The target is a T9SS type A sorting domain-containing protein from Zobellia galactanivorans, or possibly one domain of it: MEAHPILGRDIYPNPVLDGILYLEGIDADTKNISIYSMMGYRVKSWVPDTSTKTPSIDLGQLDTGTYIMVIESNKRKIIKMIYKV

The starting binder is an antibody Fv with a heavy and a light variable domain: VH: EVQLVESGGDLVKPGGSLKLSCAASGFTFSDYFMSWVRQTPDKRLEWVATILIFGIEKYYPDTVKGRFTISRDNAKNTLYLQMSSLKSEDTAMYYCTRKHFKEYYLGLRIDYWGQGTSVTVSS VL: NIMMTQSPSSLAVSAGEKVTMNCKSSQSLDDLFPIKYGLAWYQQKPGQSPKLLIYWASRRYSGVPDRFTGSGSGTDFTLTISSVQTEDLAVYYCHQSLFLAPSTFGGGTKLEIK

The site lies mostly on target strands, where Tyr36, Ile68, Val70, Ile79 and Met81 offer hydrophobic surface alongside Thr66, Lys77 and Tyr83. A target loop adds Met38, Met39, Gly40 and Arg42. Binder residues are always marked heavy or light, and the rest are the target's. Numbering is sequential along each chain. All structures and outcomes here come from computation, and none has been measured. Each step modifies the incumbent, the best design so far.

Step 1 makes heavy E57Y and light L100W, and the variant is predicted to bind more weakly. In the incumbent, heavy Glu57 rests against Gly65 and hydrogen-bonds to Thr66, while light Leu100 touches Met38. Large aromatics may suit these places poorly, but the variant cannot be placed reliably.

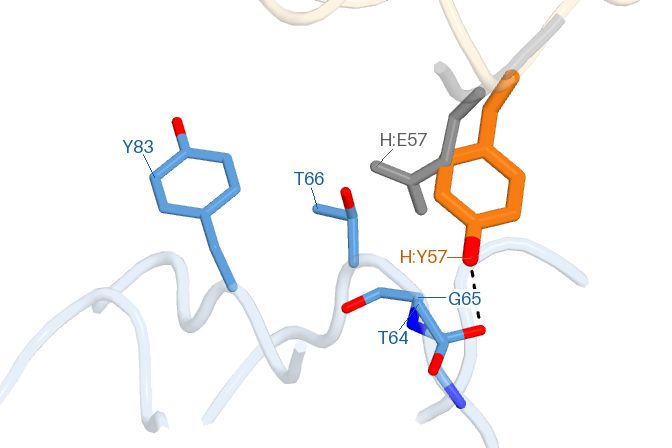
Heavy E57Y is shown near target Gly65 and Thr66, with the old side chain gray, the new one orange and target residues blue. In every panel, a dashed line is a polar contact in that particular model; the text goes by what most predictions agree on, which may be fewer bonds.

Step 2 combines heavy E57Q and Y104G with light F99L and L100Q, and is also predicted to bind more weakly. It removes the charge of heavy Glu57 and the ring of light Phe99, which lies against Met38, Gly40 and Ile68. Either could matter, though the new contacts are uncertain.

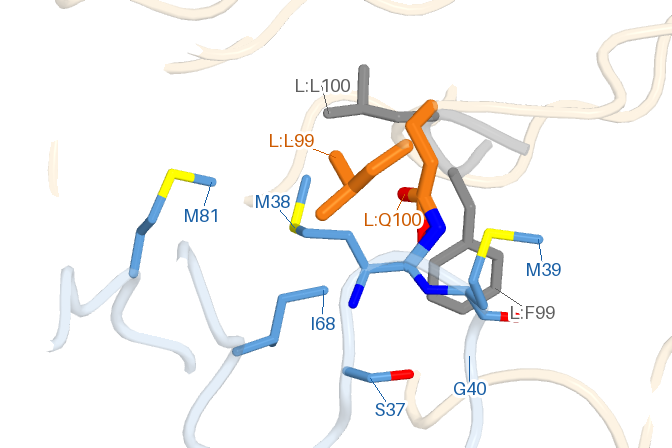
Light F99L and L100Q are shown with target Met38, Gly40 and Ile68.

With heavy Y59I and light F99V, step 3 is predicted to bind more weakly. Heavy Tyr59 ordinarily covers Met39, so both substitutions take an aromatic ring from the target's methionine loop. Smaller branched side chains may not reach as far, but no dependable pose confirms this.

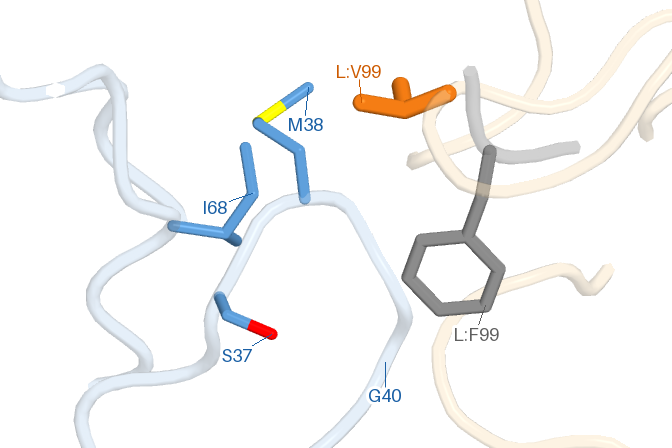
Light F99V appears beside target Met38, Gly40 and Ile68.

Step 4, heavy Y104H with light F33S, is predicted to bind about as tightly as the incumbent, which stays. Heavy Tyr104 only grazes Pro5 and Ile79, and light Phe33 leans on Tyr36. Neither ring seems essential, although the variant's placement is doubtful.

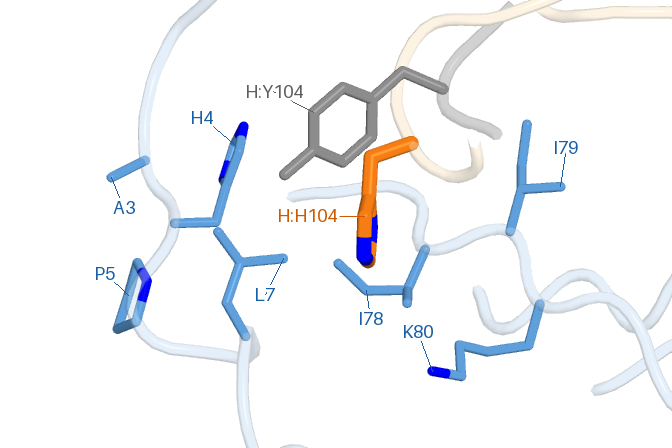
Heavy Y104H is shown near target Pro5, Ile79 and Lys80.

Step 5 makes light F33L alone and is predicted to bind more tightly. Light Leu33 keeps the contact with Tyr36 and adds Val70, suggesting that a flexible aliphatic side chain fits this hydrophobic patch better than a flat ring. The variant becomes the incumbent.

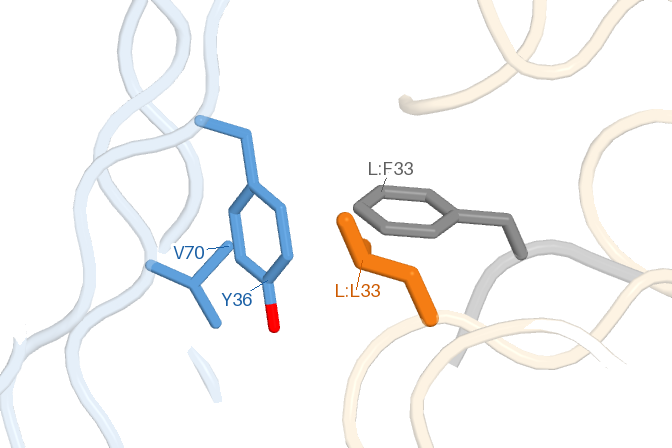
Light F33L is shown with target Tyr36 and Val70.

Adding heavy Y104D and light L100V in step 6 gives a design predicted to bind far more tightly, and both carry forward. Light Val100 preserves the leucine's packing and backbone hydrogen bond with Met38. Heavy Asp104 merely brushes Pro5, Ile6 and Leu7, where the tyrosine brushed Ala3, Pro5, Ile79 and Lys80, and heavy Glu103 loses its salt bridge to Lys80. These contacts do not explain the gain.

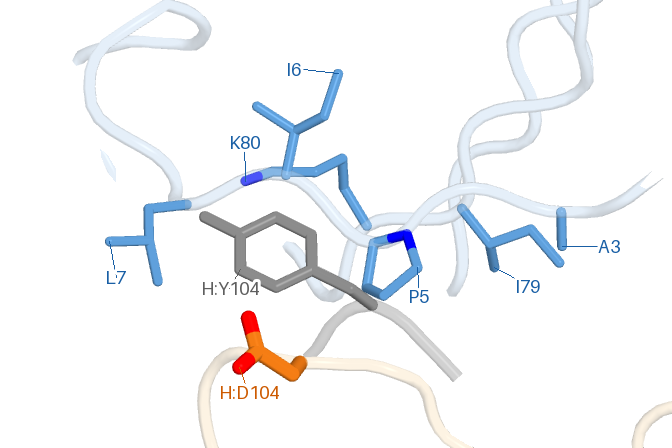
Heavy Y104D appears near target Pro5, Ile6, Leu7 and Lys80.

Step 7 introduces heavy F33W, F54K and H100N with light V100L, and is predicted to bind far more weakly. Heavy Trp33 reaches Met38 as well as Met81, while light Leu100 lacks the backbone bond to Met38. Heavy Lys54 gives up Tyr83, and heavy position 100 stays out of contact. Crowding around Met38 is possible, but no substitution is isolated.

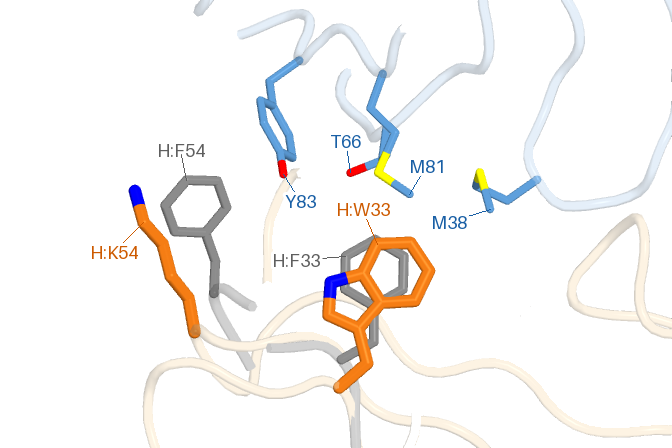
Heavy F33W and F54K are shown with target Met38, Met81 and Tyr83.

In step 8, heavy Y105L joins light L32K, P34K and L98M, and the result is predicted to bind far more weakly. Heavy Tyr105 spans Ile68 and Ile79, whereas leucine keeps only Ile79. The binder shifts, and light Leu33 and Tyr37 leave Ile79. Other light residues replace the backbone bond from light Leu32 to Lys77, so lost hydrophobic cover seems the likelier cost.

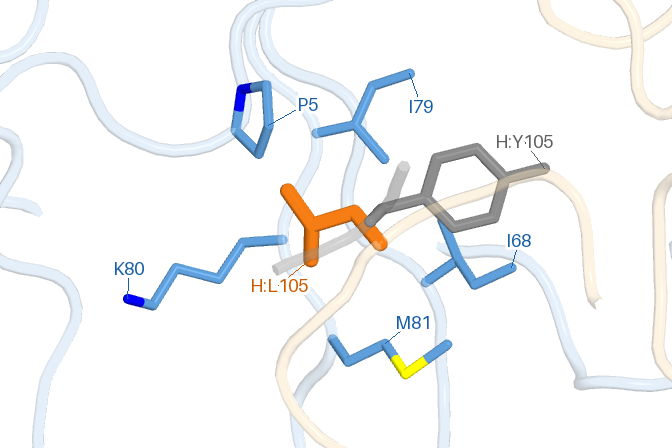
Heavy Y105L appears beside target Ile68 and Ile79.

Heavy E57I, alone in step 9, is predicted to bind far more weakly. The glutamate hydrogen-bonds to both the backbone and the side chain of Thr66, which an isoleucine side chain cannot do. Although the new pose is unreliable, this single substitution points to a need for polar pairing here.

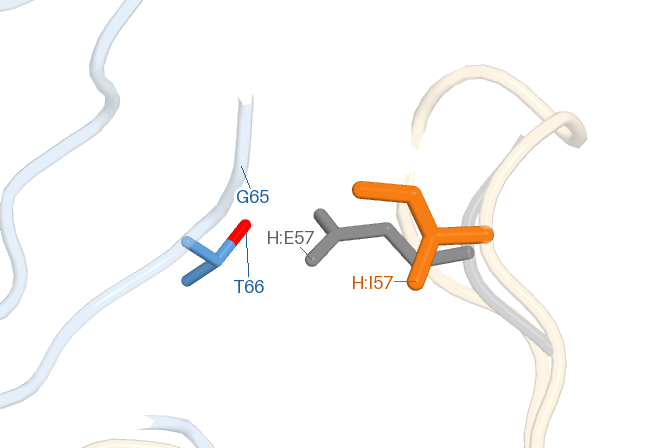
Heavy E57I is laid onto the earlier design's pose beside target Gly65 and Thr66.

Step 10 brings heavy Y59F, K102F and D104L together with light P34Y, and is predicted to bind far more weakly. Heavy Phe59 retains Met39 and heavy Leu104 gains packing against Ile79. However, the binder moves, losing backbone bonds from heavy position 102 to Tyr83 and from light Leu32 to Lys77. The added hydrophobic contact apparently cannot compensate.

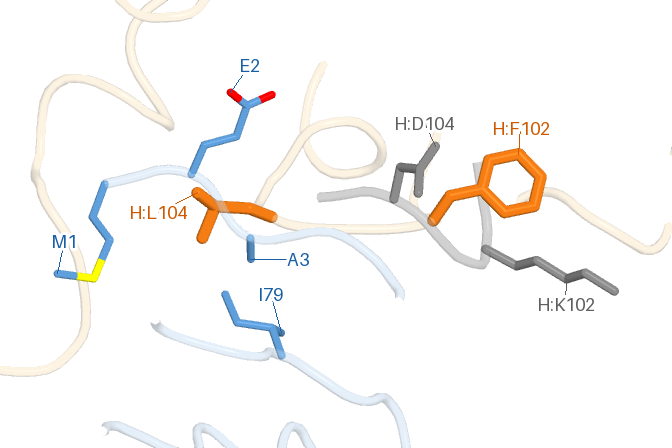
Heavy D104L and K102F are shown with target Ala3 and Ile79, the old binder laid onto the new pose.

The step 11 variant, heavy K102L with heavy Y105N, is predicted to bind more weakly. The backbone bond to Tyr83 disappears again, and the small, polar heavy Asn105 leaves Ile68 and only skims Ile79. The repositioned binder picks up His4, seemingly a poor exchange.

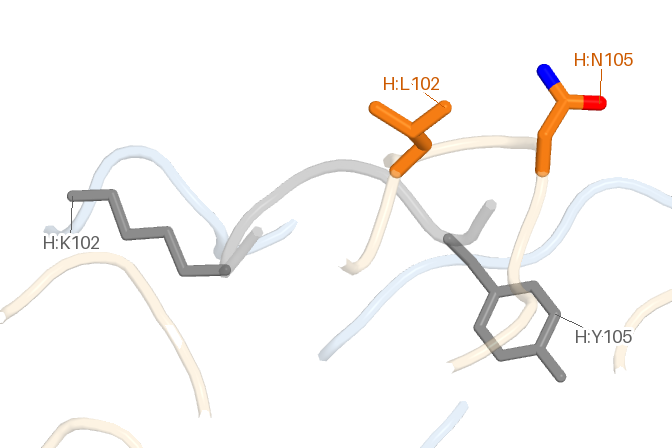
Heavy Y105N and K102L are shown with the old binder laid onto the new pose and no target residue near enough to draw.

Step 12 makes light L33I and Y37D, and is predicted to bind far more weakly. Light Leu33 touches Tyr36, Val70 and Ile79, but its isomer holds only Tyr36. Light Asp37 loses the tyrosine's hydrogen bond to Ala3 and its packing against Ala3 and Ile79. Branching nearer the backbone and removing a ring may both loosen the fit.

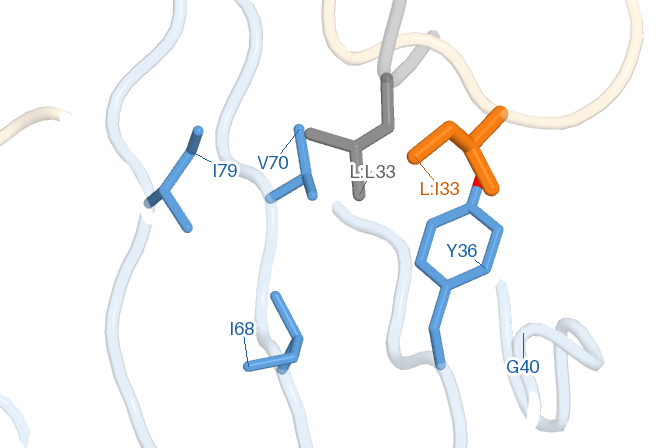
Light L33I appears with target Tyr36, Val70 and Ile79.

With heavy D104N and light L33I, R59T and F99G, step 13 is predicted to bind far more weakly. Light Phe99 nestles among Tyr36, Met38, Met39, Gly40 and Ile68, whereas glycine hardly reaches Met38 and Ile68. In the altered pose, light Ile33 trades Val70 and Ile79 for Gly40 and Ile68, perhaps drawn toward the vacancy. The other substituted positions have only marginal contacts.

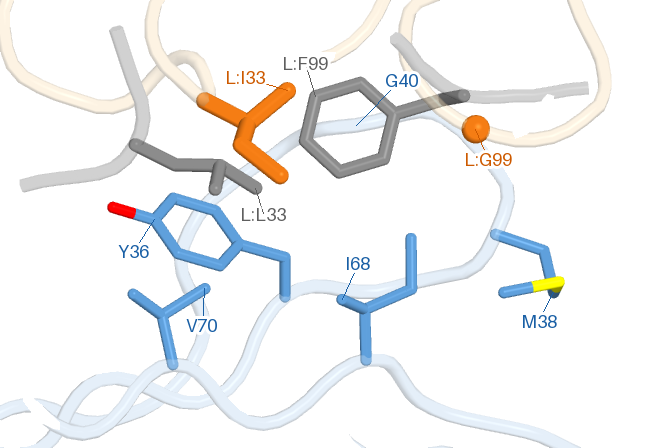
Light L33I and F99G are shown with target Tyr36, Gly40 and Ile68, the old binder laid onto the new pose.

Step 14 combines heavy F54P, F101W and L108F with light L32V, and is predicted to bind more tightly. Heavy Phe108 presses against Met38, Ile68 and Met81, where leucine only grazed the methionines. Light Val32 keeps the backbone bond to Lys77 and adds Tyr36 and Val70. Heavy Pro54 gives up Tyr83, and heavy position 101 still has no lasting contact. Fuller hydrophobic cover plausibly helps, though the credit cannot be divided. All four substitutions enter the incumbent.

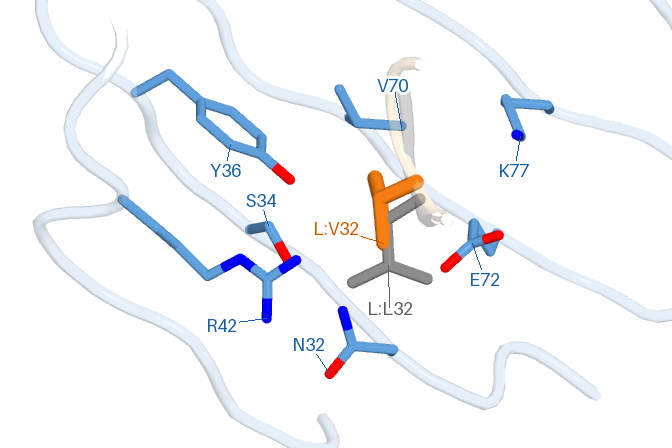
Light L32V is shown with target Tyr36, Val70 and Lys77.

Light L33V and F99A, paired in step 15, yield a design predicted to bind far more weakly. Light Val33 keeps Val70 but loses Tyr36 and Ile79, and light Ala99 touches only Met38. The binder shifts and heavy Tyr105 leaves Ile68. The shorter side chains probably underfill the interface.

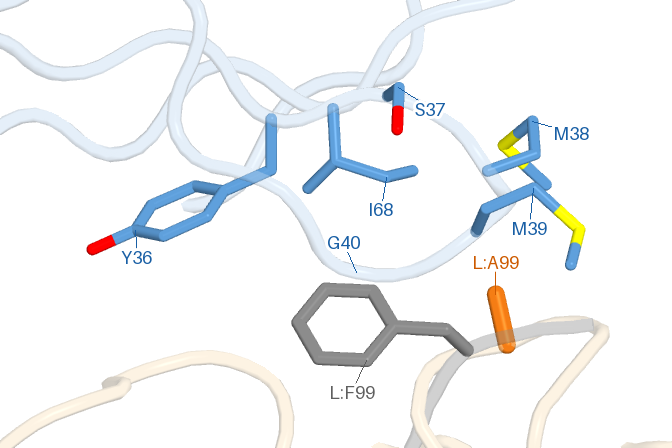
Light F99A appears among target Tyr36, Met38, Met39 and Ile68.

Step 16 makes heavy K102Y alone and is predicted to bind more weakly. The backbone bond to Tyr83 gives way to a faint touch on Met81, and light Asp30 loses its hydrogen bond to Tyr36 and salt bridge to Arg42. The lysine may matter indirectly, through the loop shape it permits.

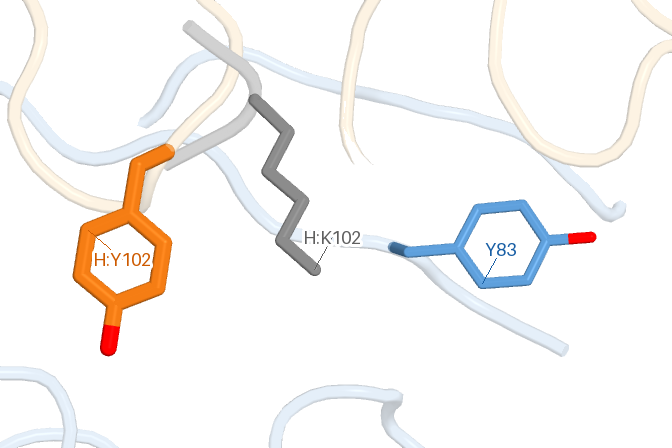
Heavy K102Y is shown beside target Tyr83.

Step 17 introduces heavy Y59L, K102L and Y105R with light F99Y, and is predicted to bind far more weakly. The replaced residues engage the methionine loop, Tyr83, Ile68 and Ile79. A charge or hydroxyl may be unwelcome on such nonpolar surface, but the variant has no trustworthy pose to inspect.

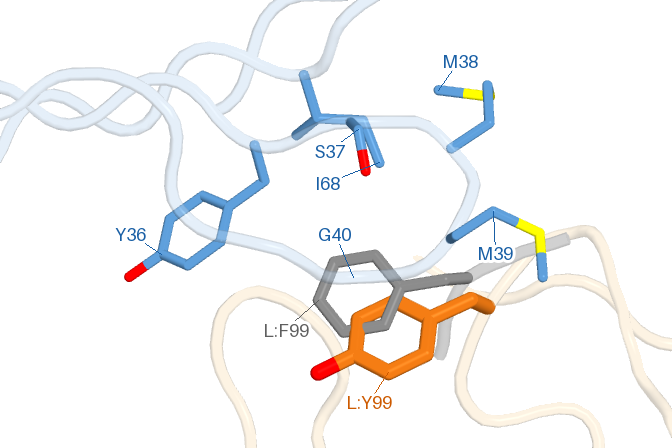
Light F99Y is shown with target Tyr36, Met39, Gly40 and Ile68.

The best design overall comes from step 14: VH: EVQLVESGGDLVKPGGSLKLSCAASGFTFSDYFMSWVRQTPDKRLEWVATILIPGIEKYYPDTVKGRFTISRDNAKNTLYLQMSSLKSEDTAMYYCTRKHWKEDYLGFRIDYWGQGTSVTVSS VL: NIMMTQSPSSLAVSAGEKVTMNCKSSQSLDDVLPIKYGLAWYQQKPGQSPKLLIYWASRRYSGVPDRFTGSGSGTDFTLTISSVQTEDLAVYYCHQSLFVAPSTFGGGTKLEIK

It carries heavy F54P, F101W, Y104D and L108F with light L32V, F33L and L100V. It is predicted to bind far more tightly than the start, and its interface is modelled with moderate confidence.

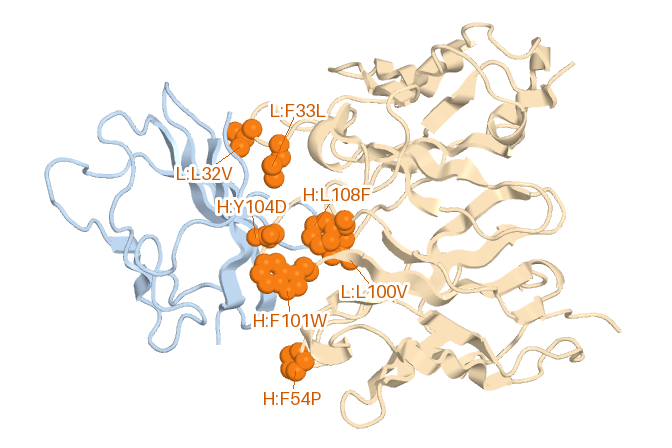
The whole final complex is shown with the target pale blue, the binder pale orange and side chains that differ from the start as orange spheres.

Against this target, the predictions favor closely fitted hydrophobic cover. Leucine at light position 33 suits Tyr36, Val70 and Ile79, and improves on phenylalanine in isolation. Aromatic rings at light Phe99 and heavy Tyr59, Tyr105 and Phe108 together cover the methionine loop, Ile68, Ile79 and Met81, although their support comes from grouped substitutions.

The predictions also favor polar anchors, most clearly heavy Glu57 at Thr66 and heavy Lys102 with its backbone bond to Tyr83. Light Val32 and Val100 pair compact packing with backbone bonds to Lys77 and Met38, and heavy Asp104 accompanies a large predicted gain for unclear reasons. The computed results argue against making heavy position 57 or 102 hydrophobic, shrinking light Phe99 or heavy Tyr105, putting isoleucine or valine at light position 33, or gaining a new contact by displacing established ones.